The target is ClpS from Kineosphaera limosa, an adapter protein that delivers substrates to the ATP-dependent Clp protease.

Target sequence: MLVTGAAYGGGVSIAPVEQDQVLGQEVPEADHPWIALVWNDPVNLMTYVTYVFQTYFGYGREKATRLMLDVHHKGRAVVATGSKELMEKHTEALQGYGLWATYQKDE

Its site is mostly helical, with hydrophobic Leu45, Met46, Met68 and Leu69 among polar Thr47, Thr65, His72 and His73 and charged Arg61, Glu62 and Arg66. The binder, an 80-residue minibinder, meets it with helices 3 and 4.

Starting design: SEEVMRQQEKLVEMLREAKTPEELREAFKKVLKEVKKSGLTKDEMMDALEKMIEETNNFPEEFQEAMLEGATEFLKIIEQ

Computed backbone of the complex, before any changes:
């Protein structure tokens, strides 16, 4: 049994190619679709959190510091926004740095 | 420069003298006044702020909220 053809018309699950194809078509969703969040975690030092934001996202010192202060003072920070797939990738990367990260739809 | 680093170190030392969280909040008010009249560039102010954040690790847990409050206000001045 062919996994690809018989079960589904190809690429349906792997090809959210249609999502890529409709990026320009779904402008409202591109404006406000998904966010990546970093949560306060007592294991990570403030300076390390700032370093991760600068290194992974390329943020300047001011923005990275502001996000880190939000994590520590407000319990969480929205660190990026964009497509579901991109926020998932960011979340996985941030988890790889040892941060407590999640992603969710921005509503 | 050596003078800038001395100014930055003076600001950090003002925080170290606090013996209670309330004294730390008052020390931050003085720090922010000094920063506003200091002539430090944004990068030099960020250098001082980063040193202050590093000092948070040396304070007892009860001081941490006051440090975060002060650091947040300092960053607002820098971002203006």

All structures and outcomes here are computed, and none has been checked by experiment.

## Candidate 1: D43A and I53M

With D43A and I53M in helix 3, the modelled interaction gets much weaker. Ala43 keeps a backbone hydrogen bond to target Arg61 but cannot form aspartate's salt bridge. Met53 lies against target Thr65, leaving the Met46 and Met68 contacts that isoleucine made. Either loss could be responsible.

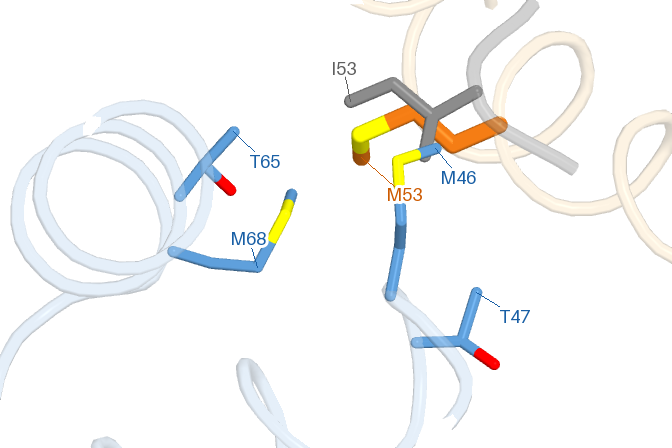
I53M near target Met46, Thr47, Thr65 and Met68, with the old side chain gray, the new one orange and target residues blue. Each close-up shows one of several predicted models, with close polar atoms joined by dashes; the text goes by what most predictions agree on, which may be fewer bonds.

## Candidate 2: M46K and E79D

The predicted effect of M46K and E79D is strongly negative, and the binder cannot be placed reliably. Binder Met46 rested against target Arg61 and Glu62, while Glu79 paired with target Arg66. Lysine may be repelled by Arg61, and the shorter aspartate may not reach Arg66.

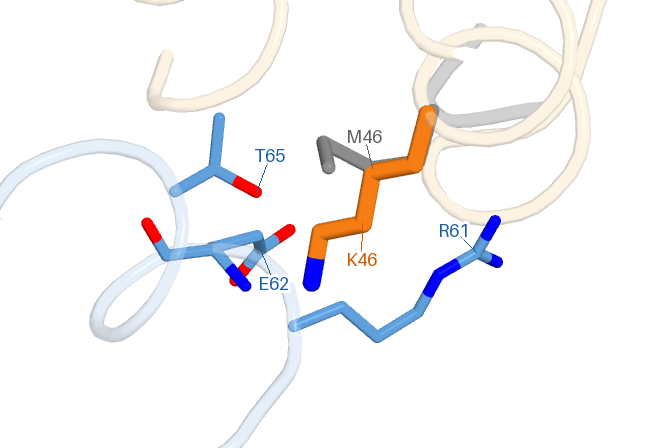
M46K laid onto the earlier pose, beside target Arg61, Glu62 and Thr65.

## Candidate 3: E54Q and L68D

E54Q and L68D make the modelled interface deteriorate sharply. Binder position 54 only grazes target Thr47 either way. Leu68 in helix 4 covered target Met46, His72 and His73, whereas aspartate keeps only His73, and binder Ile53 loses target Met68. Putting a charge into hydrophobic packing is the likelier cause.

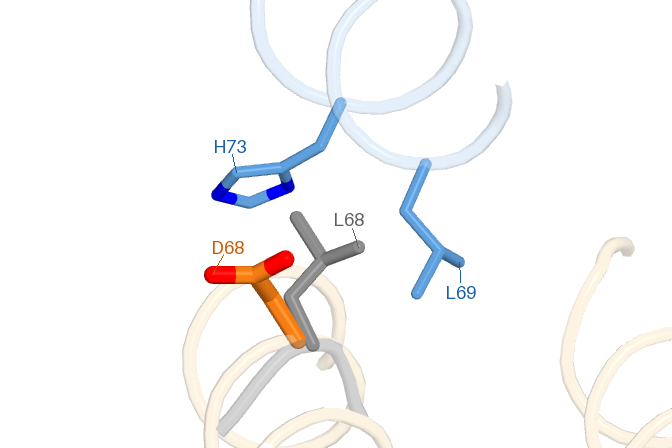
L68D near target Leu69 and His73, with the old binder laid onto the new pose.

## Candidate 4: L68N and L75Y

Combining L68N and L75Y gives a much weaker modelled interaction, with no dependable binding position. Polar asparagine replaces the leucine beside target Met46 and the histidines, and bulky tyrosine replaces the one against target Thr65 and Arg66. Either could upset the fit of helix 4.

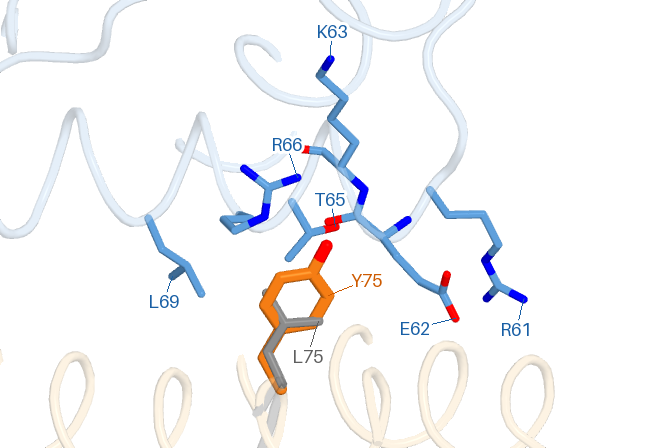
L75Y laid onto the earlier pose, among target Arg61, Glu62, Lys63, Thr65, Arg66 and Leu69.

## Candidate 5: K42M and E50K

For K42M with E50K, the predicted effect is strongly negative and the binder's placement uncertain. Binder Lys42 only brushed target Glu62, but Glu50 formed a salt bridge with target Arg61. Reversing that charge probably turns attraction into repulsion.

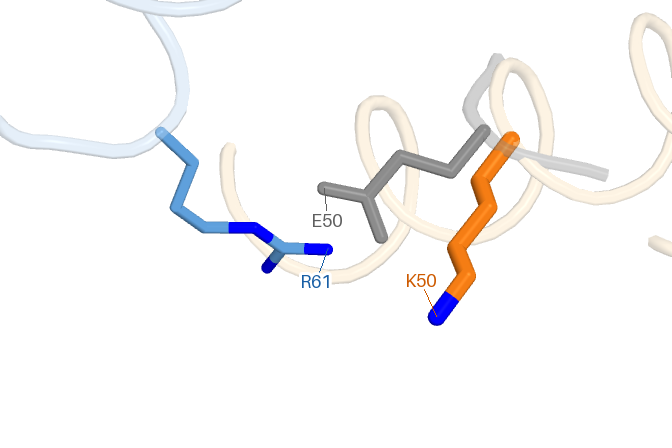
E50K laid onto the earlier pose, beside target Arg61.

## Candidate 6: N57D and Q64L

With N57D and Q64L, the modelled interface improves. Asp57 in helix 3 skims target Leu45, as asparagine did. Leu64 in helix 4 lightly meets target Met46, where glutamine had no lasting contact. Extra hydrophobic cover may help, but such small changes explain little. Both edits are carried forward.

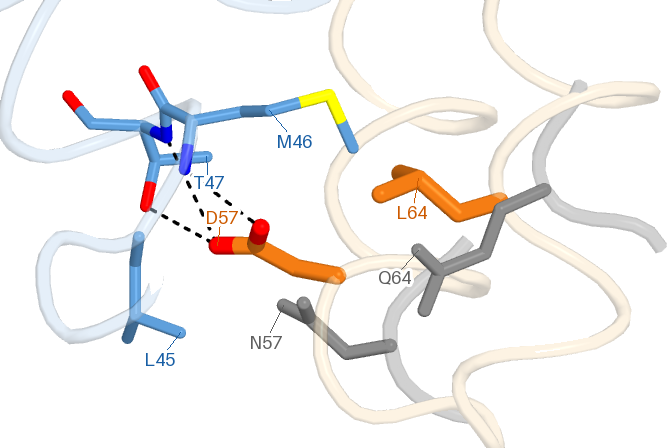
N57D and Q64L with target Leu45, Met46 and Thr47.

## Candidate 7: E55A

E55A makes the modelled interaction weaker than in the best design so far. Neither side chain holds a target contact, so the effect is presumably indirect. Binder Met67 gains target Met46, but binder Ile78 loses target Glu62, and binder Asp43 approaches that like-charged glutamate. Glu55 stays.

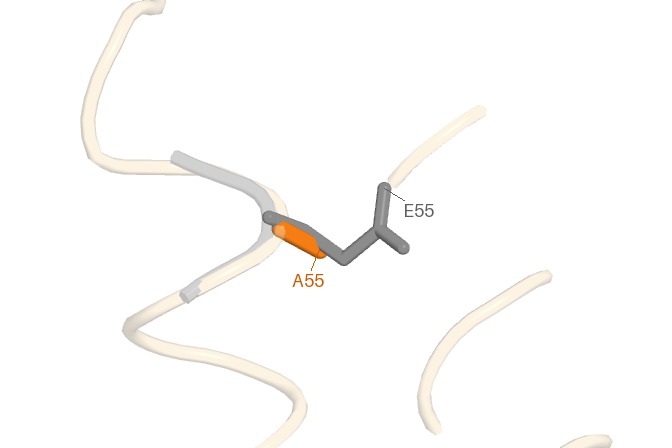
E55A, with no target residue close enough to draw.

## Candidate 8: A71M

The predicted effect of A71M is positive. Alanine in helix 4 reached only target Leu69, while methionine spans both Leu69 and Met46, and binder Leu75 now meets Leu69 too. The longer, flexible side chain seems to fill spare room over this hydrophobic patch. The edit is kept.

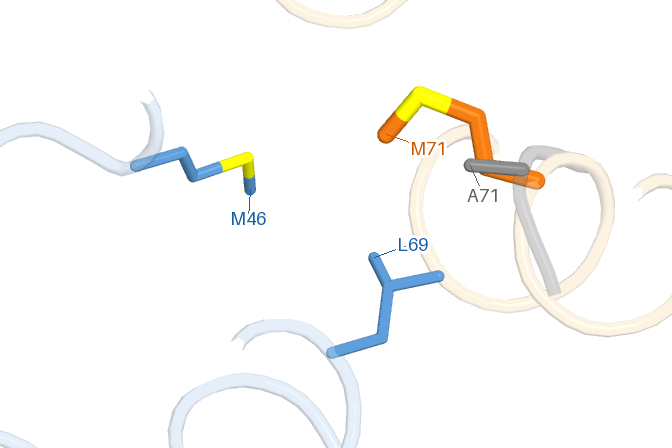
A71M with target Met46 and Leu69.

## Candidate 9: M5R

M5R leaves the modelled interface about as good as before. This helix 1 position has no persistent target contact with either residue. Binder Thr56 loses its contact with target Met46 at no evident cost, and the edit is not kept.

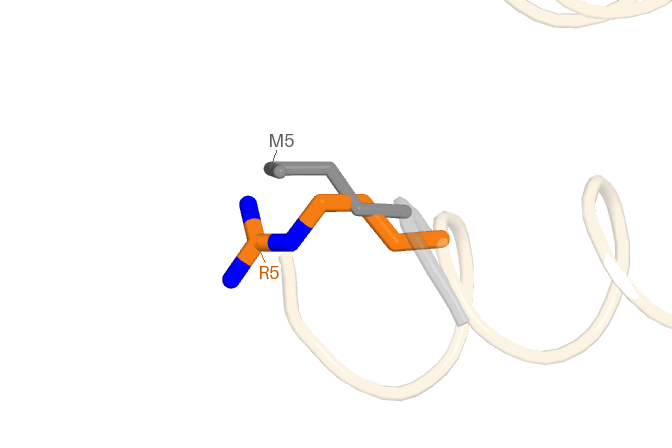
M5R, with no target residue within drawing range.

## Candidate 10: K42R and L64K

Together, K42R and L64K have a roughly neutral predicted effect. Arg42 gains packing and a salt bridge with target Glu62, while Lys64 gives up leucine's light touch on target Met46. Binder Asp57 also settles against target Leu45 and Met46, hydrogen bonding to the latter's backbone. Gains and losses may cancel, and neither edit is retained.

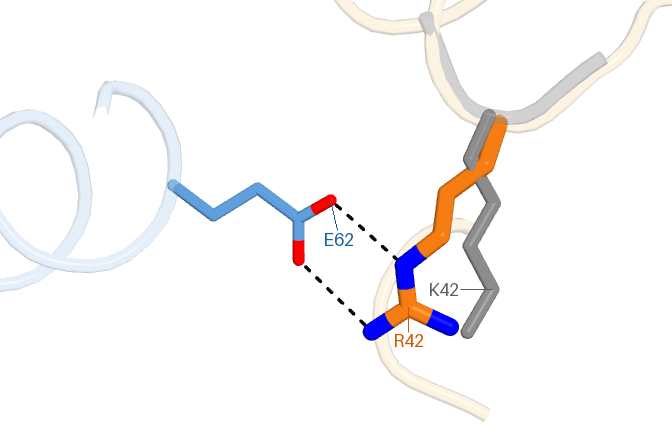
K42R beside target Glu62.

## Candidate 11: E50R and D57E

The modelled interaction becomes far weaker with E50R and D57E, and no reliable pose emerges. Arg50 replaces an acidic partner of target Arg61 with a like charge, echoing E50K. Lengthening binder Asp57 beside target Leu45 may contribute too.

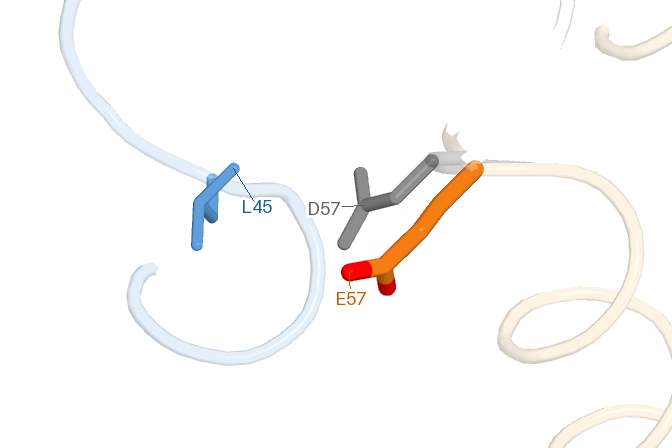
D57E laid onto the earlier pose, near target Leu45.

## Candidate 12: E61Q

After E61Q, the modelled interaction is essentially unchanged. This helix 4 residue has no regular target partner before or after, so its charge appears to matter little. The binder keeps Glu61.

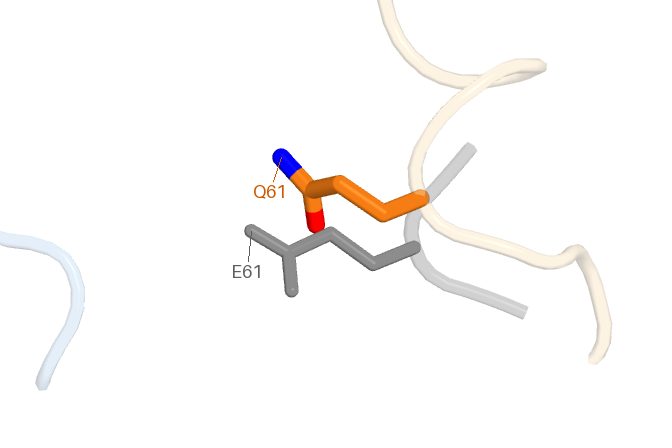
E61Q, with no target residue near enough to show.

## Candidate 13: E50D and E79D

Under E50D and E79D, the modelled interface deteriorates badly and the binder adopts a different pose. Asp50 leaves target Arg61 for Leu45, Met46 and Thr47, hydrogen bonding to the last two. Asp79 pairs with target Arg61 instead of Arg66. Both charges are preserved, which suggests that reach matters at one or both positions.

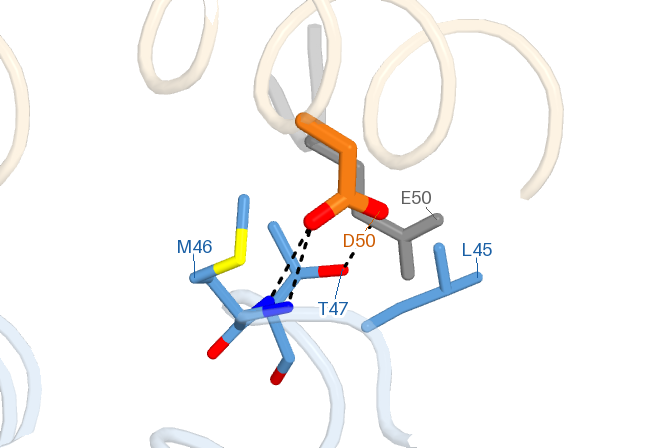
E50D near target Leu45, Met46 and Thr47, with the old binder laid onto the new pose.

## Candidate 14: M46Q and M71Y

M46Q and M71Y have a large negative predicted effect, and the pose shifts. Binder Met46 lay along target Arg61, Glu62 and Thr65, but glutamine merely brushes Thr47. Tyr71 keeps target Leu69 and loses target Met46. Binder Asp43 also loses its salt bridge, and Leu75 its Leu69 contact. Polar glutamine and rigid tyrosine may both fit less well than methionine.

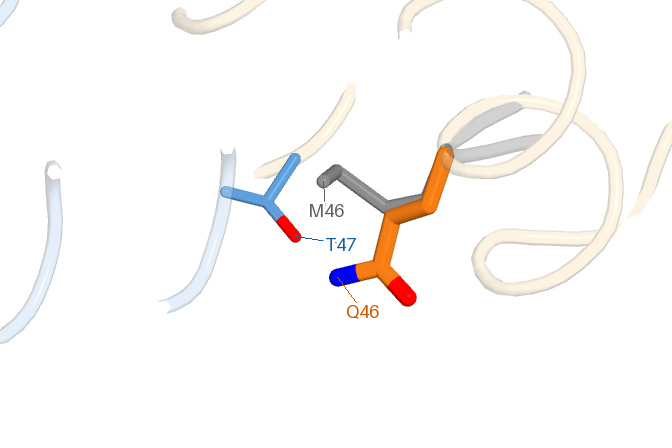
M46Q near target Thr47, with the old binder laid onto the new pose.

## Candidate 15: L68M

With L68M alone, the modelled interaction gets weaker. Methionine retains leucine's contacts with target Met46, His72 and His73 and adds Leu69, so the contacts do not explain the decline. Leucine's branched, less flexible shape may fit better, and it stays.

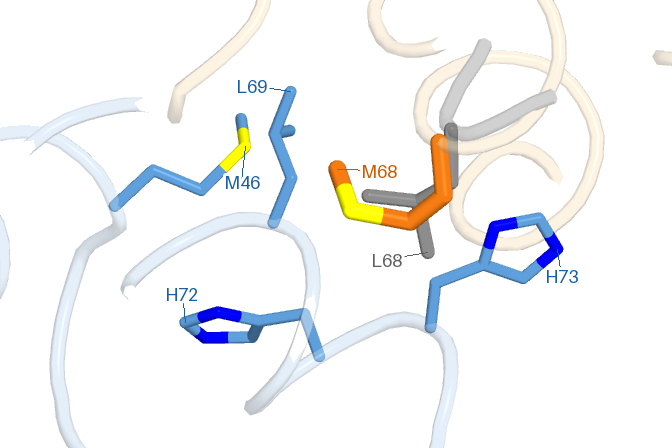
L68M among target Met46, Leu69, His72 and His73.

## Candidate 16: F28M and T56A

The modelled interface improves with F28M and T56A. Position 28 in helix 2 makes no steady contact either way, and Ala56 touches target Met46 more lightly than threonine did. Binder Asp57 now nestles against target Leu45 and Met46 and hydrogen bonds to the Met46 backbone. Alanine may make room for this, although candidate 10 gained the same contacts without net benefit. Both edits are kept.

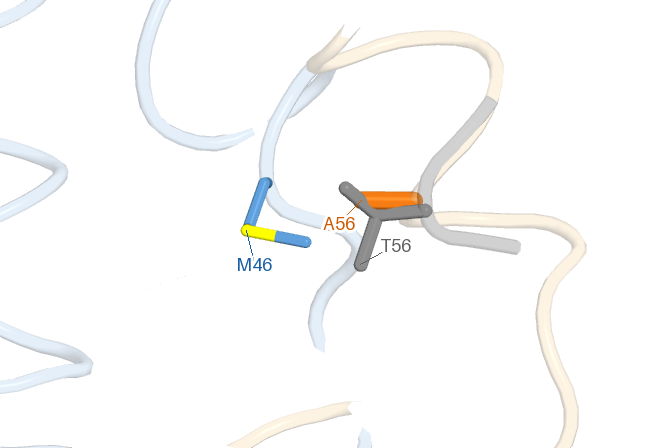
T56A beside target Met46.

## The final design

Candidate 16 is the best overall, carrying F28M, T56A, N57D, Q64L and A71M. Its interface is predicted with confidence, and its modelled interaction is much stronger than the starting design's.

Final design: SEEVMRQQEKLVEMLREAKTPEELREAMKKVLKEVKKSGLTKDEMMDALEKMIEEADNFPEEFLEAMLEGMTEFLKIIEQ

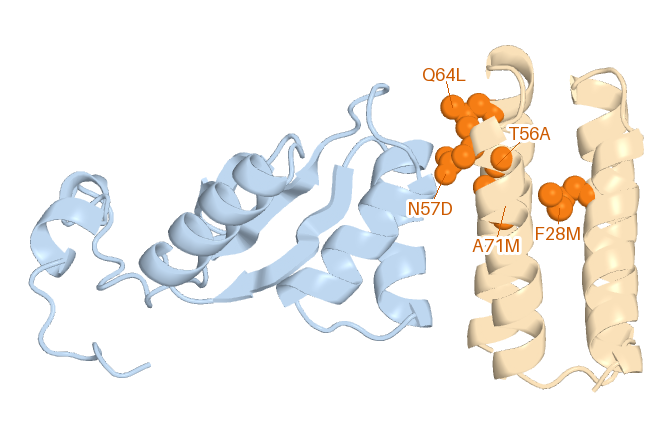
The final complex, with the target pale blue, the binder pale orange and side chains that differ from the start as orange spheres.

## What this target wants

The predictions favor a hydrophobic center with acidic anchors around it. Binder Ile53, Leu68, Met71 and Leu75 together cover target Met46, Met68, Leu69 and the neighboring histidines, while binder Met46 lies against target Arg61 and Glu62. Single edits support methionine over alanine at 71 and leucine over methionine at 68.

Binder Asp43, Asp47 and Glu50 pair with target Arg61, and Glu79 with target Arg66. At the other end of the site, binder Asp57 hydrogen bonds to the backbone of target Met46 and Thr47 and to the Thr47 side chain, and binder Thr72 hydrogen bonds to target His73.

In the binder, the predictions argue against alanine at 55, positive charge at 50, shortened acids at 50 and 79, polar or charged residues at 46 and 68, and tyrosine at 71 or 75. All but the first come from paired edits, so individual blame remains uncertain.